Fitting a nanobody to a Bacillus DUF3168 protein

We start with a nanobody modelled against a largely helical surface of a DUF3168 domain-containing protein from Bacillus.

Here is the target: MKKLIQGVHEMLIDCVGTPLNIDVFYREADEENIKLPYLVYNSQSDSSLYKYKEDFTFTVELWGIDEHYGLLDEATDRIKKCINDNILHDCCSPLLVSSRFVSRMDVPVEDQRLRSKEVRFRVSYYE

And here is the starting binder: QVQLQESGGGLVQAGGSLRLSCAASGNISSFLAVGWYRQAPGKEREFVAAIYNTGMTDYADSVKGRFTISRDNAKNTVYLQMNSLKPEDTAVYYCASGGTRYWGQGTQVTVSS

The two are predicted to dock like this:
């Protein structure tokens, strides 16, 4: 579990954080000094049909303002590319990891000046 | 735990070429990506290029078409071939891995007009 979270964190930094200059947070952002745009993500363990297989859904929230709209779309495209290129495959050696992109959506926000996008992807490995 | 060492920097005339090397003490293929970054005096460190464990590459717009990142797993080394150098490429160049957890010491590149 710790290896998987570290691997996902490194992927999000490499694919999105440094190329696009977007801060990456696990679970919660620092609300007092948060700068837009930013990325926050969480994981959820899911049931599996196989005893030795474990599935995780990762939910990524991208936050910005109206001028960041194109940048947030690019961040989503980058996440999809990195997931589909399977760069996480060896992150938890000797366990093999597979990943797939699940969904992307614009998230309605009450403050009309904010923009939010949600990305989901799934990661599976056998214990 | 992992040590990265840059080399190959120096003084070069505009239009010239340099090849930077990033040697790792650990298995470089175990990282998701290895990247090059640069910092000019008085400016923030910026992304230059990355190579992923799958062979996928990524470049900053300012260097695209002029710089090429590559990896030699047998030598445990990542290279940055820098062609058509401009004075604005003058900076300290760093390699990094592990989601920028590990950094090298930097190598100076100076491009004279």
């Amino acid at each position: 579990m710790k290896k998987l979270i570290q691997g996902v964190h490194e992927m999000l930094i490499d694919c999105v954080g440094t190329p696009l200059n977007i801060d990456v947070f696990y679970r919660e952002a620092d609300e007092e000094n948060i700068k837009l745009p930013y990325l926050v993500y969480n994981s959820q363990s899911d049931s599996s049909l196989y005893k030795y297989k474990e599935d995780f859904t990762f939910t990524v929230e991208l936050w910005g303002i109206d001028e960041h709209y194109g940048l947030l779309d690019e961040a989503t495209d980058r996440i999809k590319k990195c997931i589909n290129d399977n760069i996480l495959h060896d992150c938890c050696s000797p366990l093999l990891v597979s990943s797939r992109f699940v969904s992307r959506m614009d998230v309605p926000v009450e403050d009309q000046r904010l923009r939010s996008k949600e990305v989901r992807f799934r990661v599976s490995y056998y214990e | 735990q992992v040590q990265l060492q840059e080399s190959g920097g120096g003084l070069v005339q505009a239009g010239g070429s340099l090849r930077l090397s990033c040697a790792a003490s650990g298995n470089i293929s175990s990282f998701l990506a290895v990247g090059w970054y640069r910092q000019a005096p008085g400016k923030e460190r910026e992304f230059v290029a990355a190579i992923y464990n799958t062979g996928m590459t990524d470049y900053a717009d300012s260097v695209k078409g002029r710089f090429t990142i590559s990896r030699d797993n047998a030598k445990n080394t990542v290279y940055l071939q820098m062609n058509s150098l401009k004075p604005e490429d003058t900076a300290v160049y760093y390699c990094a891995s592990g989601g920028t957890r590990y950094w090298g010491q930097g190598t100076q590149v100076t491009v004279s007009s």

Numbering is sequential along each chain, with no antibody scheme. In the binder's CDR1, L32 rests on target G7, E10 and M11, and A33 on D14. CDR2 reaches across target C15 and the stretch from R78 to I87. From the framework, Y37 hydrogen-bonds to target T18, and F47 leans on P19.

Every structure and outcome you will hear about is computed, not measured. Each step mutates the running best and is compared with it.

We begin with N53Y. Binder N53, in CDR2, lies against target I87 and hydrogen-bonds to its backbone. The predicted interaction suffers badly. No reliable complex emerges, perhaps because a bulky ring cannot sit where the small amide does.

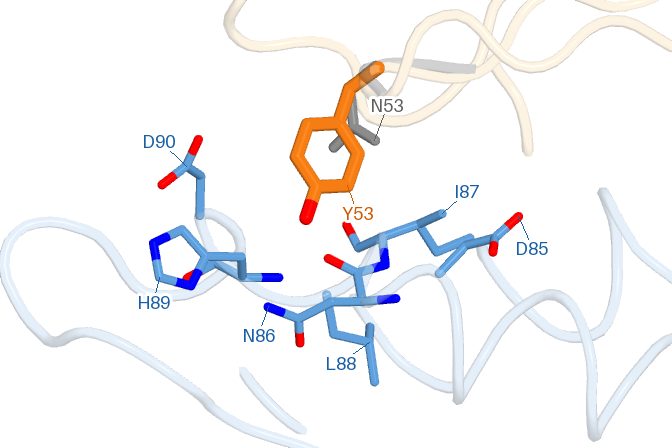
N53Y overlaid on the earlier pose near target I87, with the old side chain gray, the new one orange and target residues blue. In every panel, a dashed line is a polar contact in that particular model; some don't hold up in repeat predictions, and the text doesn't count them.

Next is L32N/A33S, at the CDR1 residues covering target G7, E10, M11 and D14. Following these mutations, the modelled complex is far less stable. Its geometry is uncertain. Losing leucine's greasy contact with M11 is a plausible cause, but the pair cannot be separated.

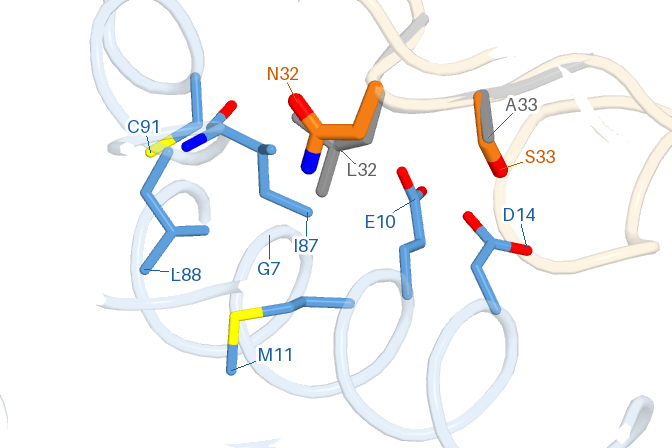
L32N/A33S overlaid on the earlier pose, near target G7, E10, M11 and D14.

Now take A33R/D58W. Binder A33 touches target D14, and D58, in CDR2, forms a salt bridge with target R78. Swap these in and we get a much weaker predicted binder. It has no convincing placement. Both side chains grow considerably, so either might cause crowding.

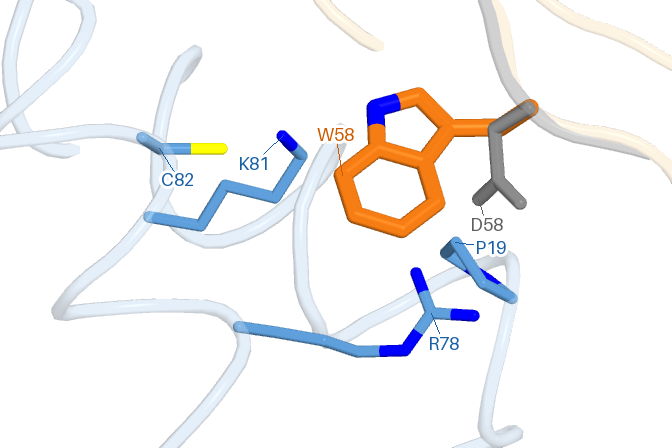
D58W overlaid on the earlier pose, near target P19, R78, K81 and C82.

Y52F removes a hydroxyl from CDR2. The tyrosine contacts target D14, C15, C82 and I87, and hydrogen-bonds to the D14 backbone. The computed interaction benefits, and Y52F becomes the running best. The phenylalanine stays against D14, C15 and I87, while binder F47 gains contact with T18. This largely nonpolar patch probably suits a plain ring, with the hydrogen bond not repaying the cost of burying a hydroxyl.

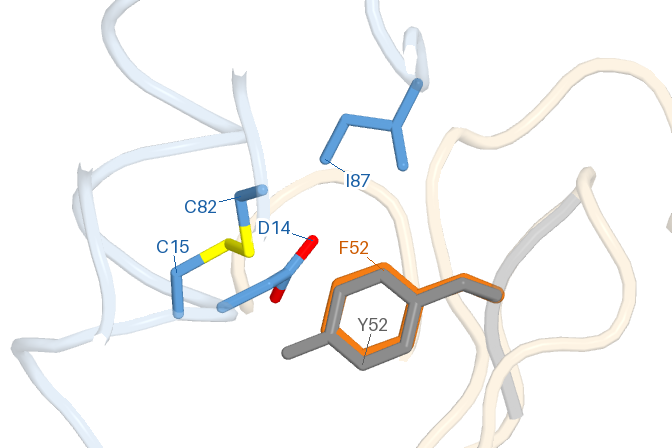
Y52F beside target D14, C15, C82 and I87.

On that background comes A33S/N53R, replacing the alanine on target D14 and the asparagine bonded to the I87 backbone. The complex is predicted to be less stable. S33 adds a hydrogen bond to D14, and R53 trades the backbone bond for a salt bridge with target D90. These new polar contacts apparently do not cover what is given up.

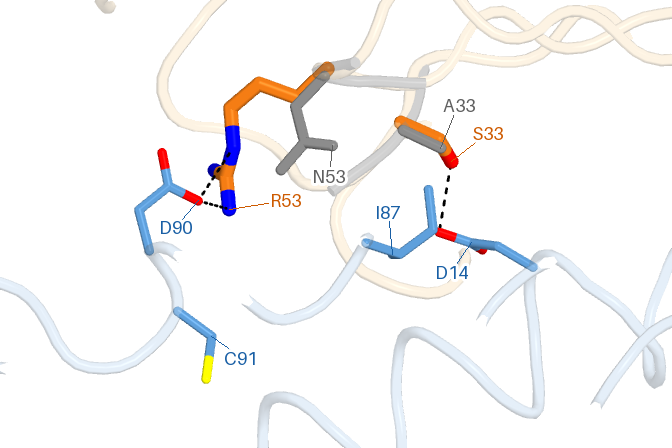
A33S/N53R with target D14, I87, D90 and C91.

What about N53R alone, replacing that same asparagine at target I87? The binder ends up much weaker in the prediction. Yet the arginine both bonds to the I87 backbone and pairs with D90, so the contacts do not explain the drop. Its length may simply fit poorly. Comparison with the previous step suggests that A33S softens the damage.

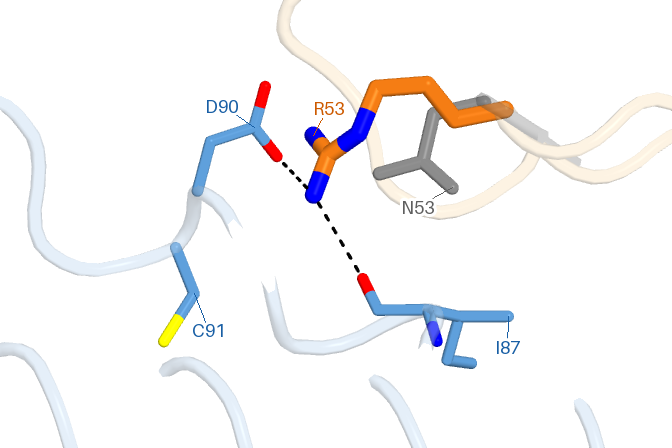
N53R near target I87, D90 and C91.

We move to CDR3 with T100R, where the threonine only grazes target I13 and T18. The predicted interaction suffers heavily. The arginine settles against both and hydrogen-bonds to T18, while binder L32 loses target G7. The contacts offer no clear explanation, and a closer-looking fit can evidently fare worse.

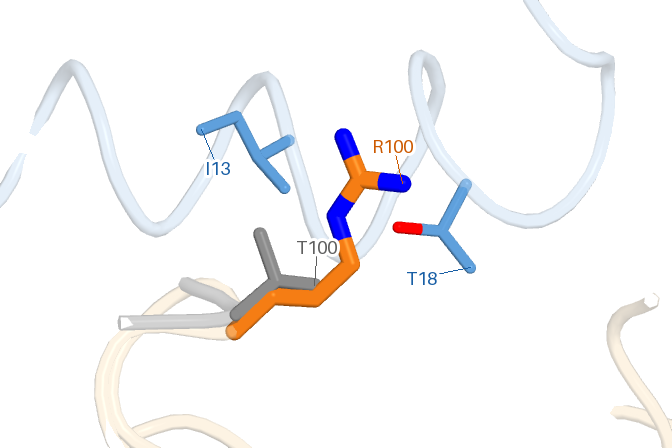
T100R beside target I13 and T18.

Next door, R101H replaces an arginine that forms a salt bridge with target E10. Afterwards the computed complex is far less stable. No dependable arrangement is found. Histidine is shorter and mostly neutral, so it probably cannot sustain that pairing.

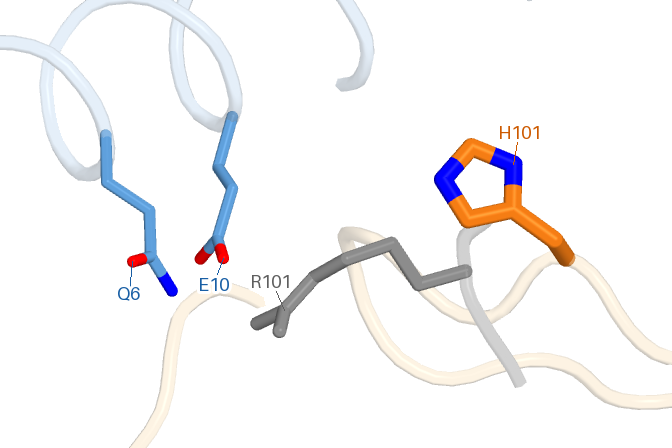
R101H overlaid on the earlier pose, near target Q6 and E10.

Back in CDR2, M56H changes a methionine lying across target K81 and D85. Put in the histidine and expected binding is much weaker. It keeps K81 but loses D85. A flexible chain seems to follow this surface better than a rigid polar ring.

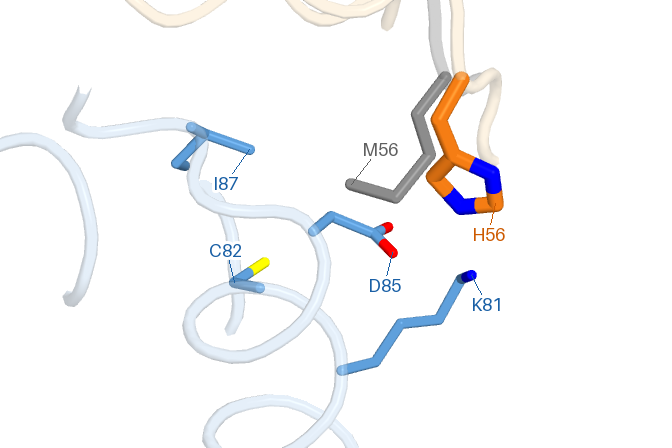
M56H with target K81, C82, D85 and I87.

A33S/G99H pairs the position on target D14 with a CDR3 glycine that just brushes E10, I13 and D14. The modelled interaction suffers. S33 hydrogen-bonds to D14, and H99 lies against E10. Elsewhere, binder M56 gains C82 and D58 pairs with K81, but L32 leaves G7, Y37 loses its bond to T18, and F47 also lets go of T18. The binder seems to shift, and we cannot assign the cost to either mutation.

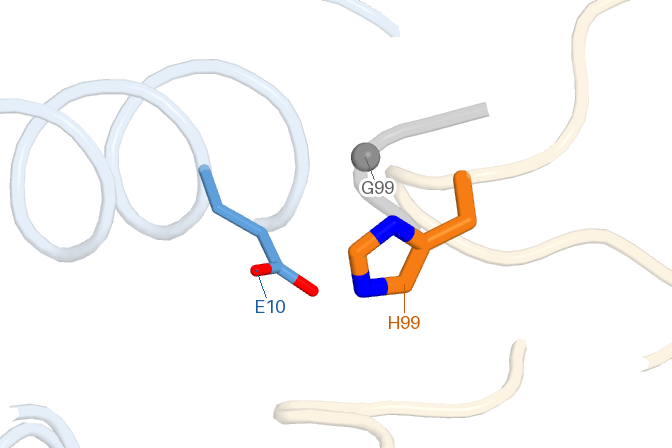
G99H beside target E10, with the old binder overlaid on the new pose.

G99H/R101G changes that lightly touching glycine together with the arginine paired to target E10. The predicted complex is much less stable. It cannot be placed with confidence. The result echoes R101H, suggesting that R101 matters, although both mutations could contribute.

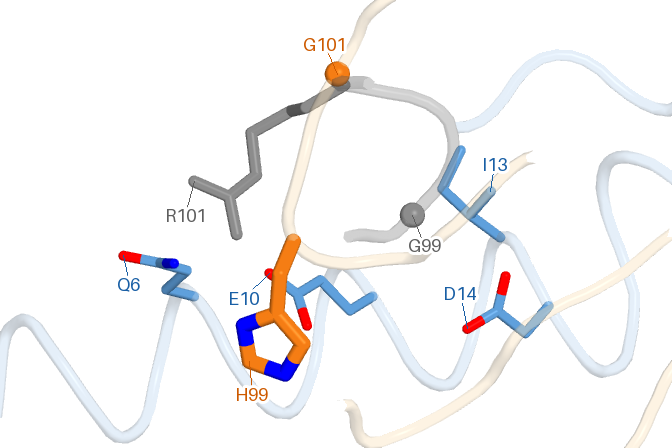
G99H/R101G overlaid on the earlier pose, near target Q6, E10, I13 and D14.

Then G98F, at a CDR3 glycine in faint contact with target E10. Swap it in and the binder is predicted to be far weaker. No trustworthy complex forms. There may be no room for a ring, or the loop may need glycine's backbone freedom.

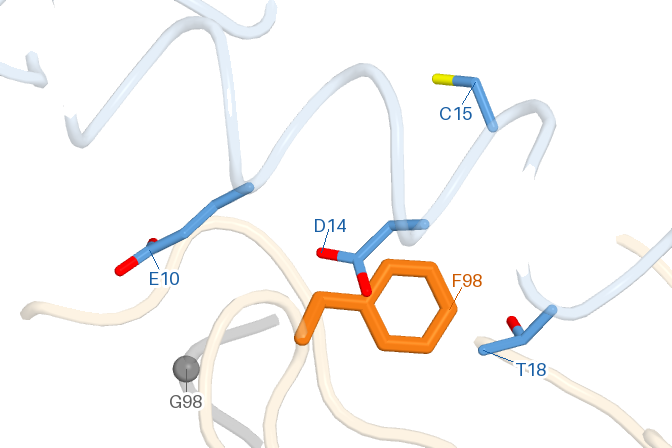
G98F overlaid on the earlier pose, near target E10, D14, C15 and T18.

Consider T54H/G99Y. Binder T54, in CDR2, hydrogen-bonds to target D85 and touches I87, while G99 skims E10, I13 and D14. The computed interaction suffers greatly. The binding geometry is unresolved. Either ring could crowd its site, and the threonine's hydroxyl is gone too.

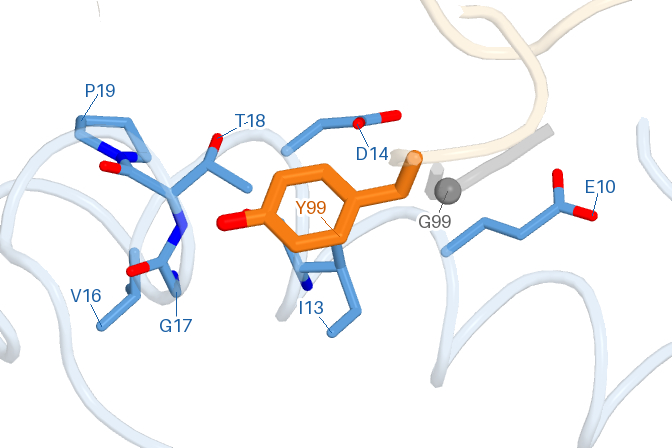
G99Y overlaid on the earlier pose, near target E10, I13 and D14.

D58W/G99H replaces the aspartate paired with target R78 and the glycine beside E10. Following these mutations, the modelled complex is more stable, and the running best now carries both along with Y52F. W58 spreads over target C15, R78, K81 and C82, and H99 rests on E10 and hydrogen-bonds to it. Binder G98 gains a backbone hydrogen bond to D14, Y37 reaches P19, and W103 meets T18. The L32 contact with G7, the Y37 bond to T18 and the F47 contact with T18 all disappear.

Tryptophan plausibly gains more by covering the cysteines and the long arms of arginine and lysine than aspartate gains from a salt bridge. Neither mutation is tested alone, so the credit belongs to the pair. The result does make A33R the likelier culprit in A33R/D58W.

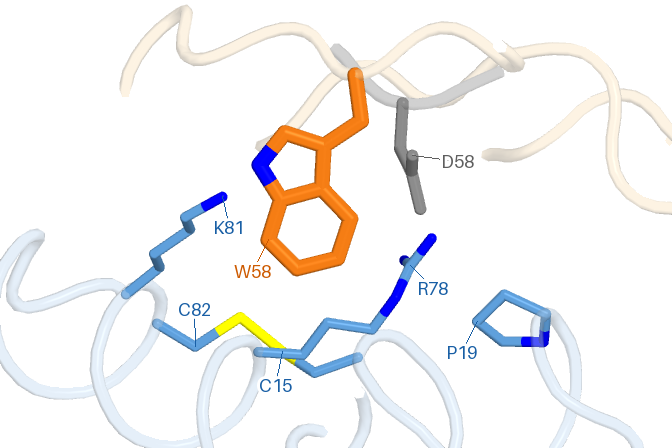
D58W with target C15, P19, R78, K81 and C82.

From here we try M56Y, with the methionine now against target C82 and D85. The binder ends up far weaker by prediction. There is no credible complex to inspect, but as with histidine, a rigid ring seems a poor substitute for methionine.

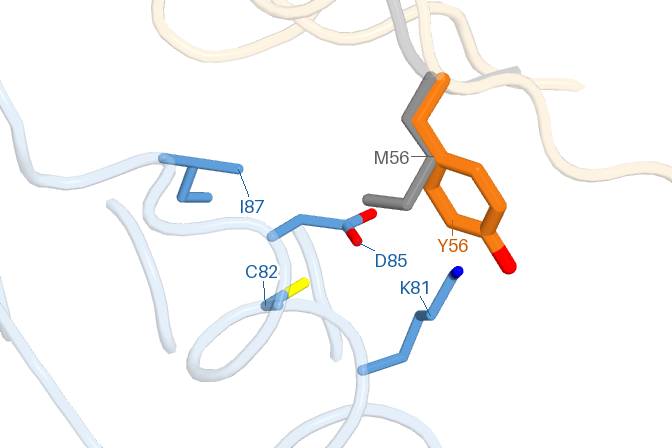
M56Y near target K81, C82, D85 and I87.

Now F52E/T54I. Binder F52 sits on target C15, C82 and I87, while T54 touches D85 and I87 and hydrogen-bonds to D85. The predicted interaction suffers severely. No placement is reliable. Putting a charge on a nonpolar patch and removing a hydrogen-bonding hydroxyl could each be responsible.

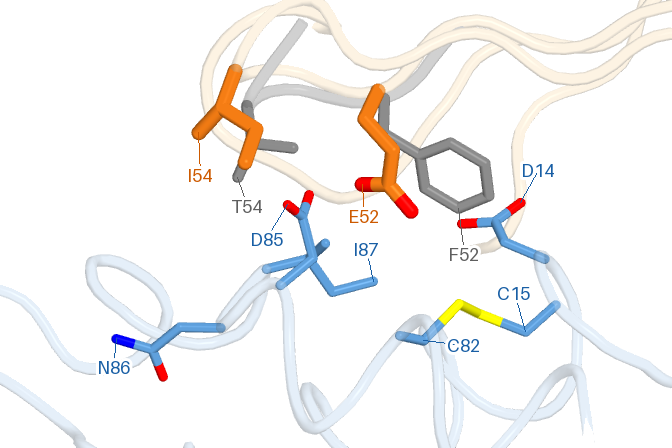
F52E/T54I overlaid on the earlier pose, near target C15, C82, D85 and I87.

N53R returns on this background, where the asparagine still touches target I87 and bonds to its backbone. The computed complex is much less stable. The arginine leaves I87 for a salt bridge with D90. Binder T54 stops resting on D85, although the L32 backbone gains a bond to E10. Across the variants at this position, a compact side chain appears to fit best.

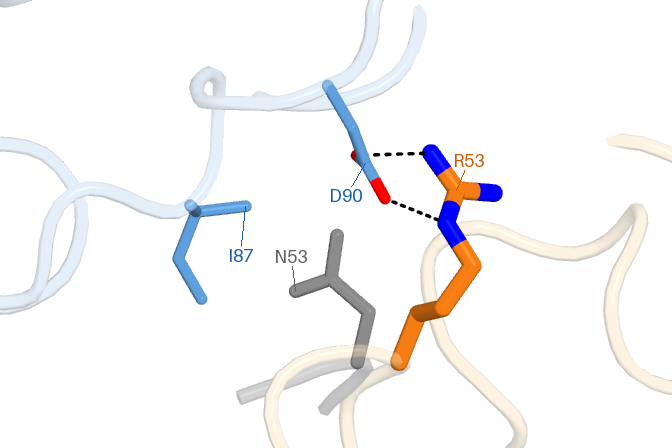
N53R beside target I87 and D90.

F52Y restores the hydroxyl to the ring lying on target C15, C82 and I87. Swap it in and predicted binding is far weaker. The complex has no well-defined arrangement. This supports the idea that the patch prefers a nonpolar ring, perhaps more strongly with W58 on the same cysteines.

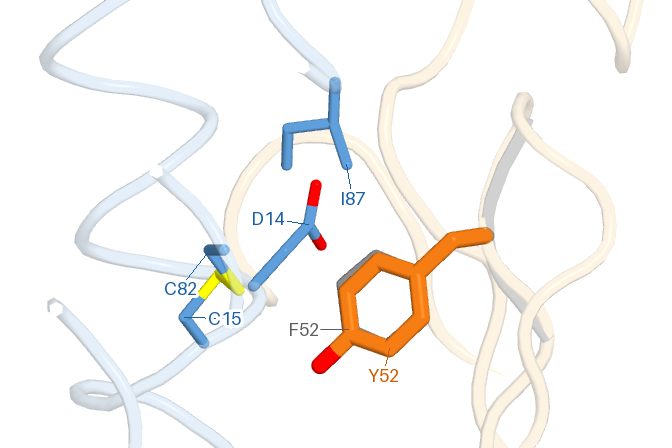
F52Y overlaid on the earlier pose, near target D14, C15, C82 and I87.

The overall best is therefore Y52F/D58W/G99H, with a confidently modelled interface and predicted binding far better than at the start.

Here is its sequence: QVQLQESGGGLVQAGGSLRLSCAASGNISSFLAVGWYRQAPGKEREFVAAIFNTGMTWYADSVKGRFTISRDNAKNTVYLQMNSLKPEDTAVYYCASGHTRYWGQGTQVTVSS

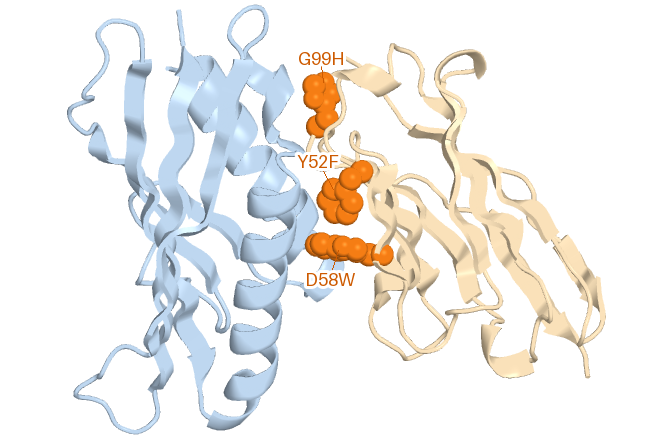
The whole final complex, with the target pale blue, the binder pale orange and the side chains that differ from the start as orange spheres.

So what does this target want? The predictions favor nonpolar cover over its C15, C82 and I87, supplied by phenylalanine at binder position 52 and flexible methionine at 56. They favor tryptophan at 58, reaching target R78 and K81, in combination with histidine at 99, bonded to target E10. Compact polar residues suit binder positions 53 and 54, with asparagine holding the I87 backbone and threonine holding D85.

Along the other helix, they favor keeping binder L32 on target M11, little A33 and G98 against D14, and arginine at 101, which pairs with E10 earlier in the series. Framework Y37, F47 and W103 cover target T18 and P19.

The predictions discourage a hydroxyl or charge at binder position 52, rings at 53, 56 or 98, and arginine at 53 or 100. On this modelled surface, an extra salt bridge or hydrogen bond is no guarantee of a better design.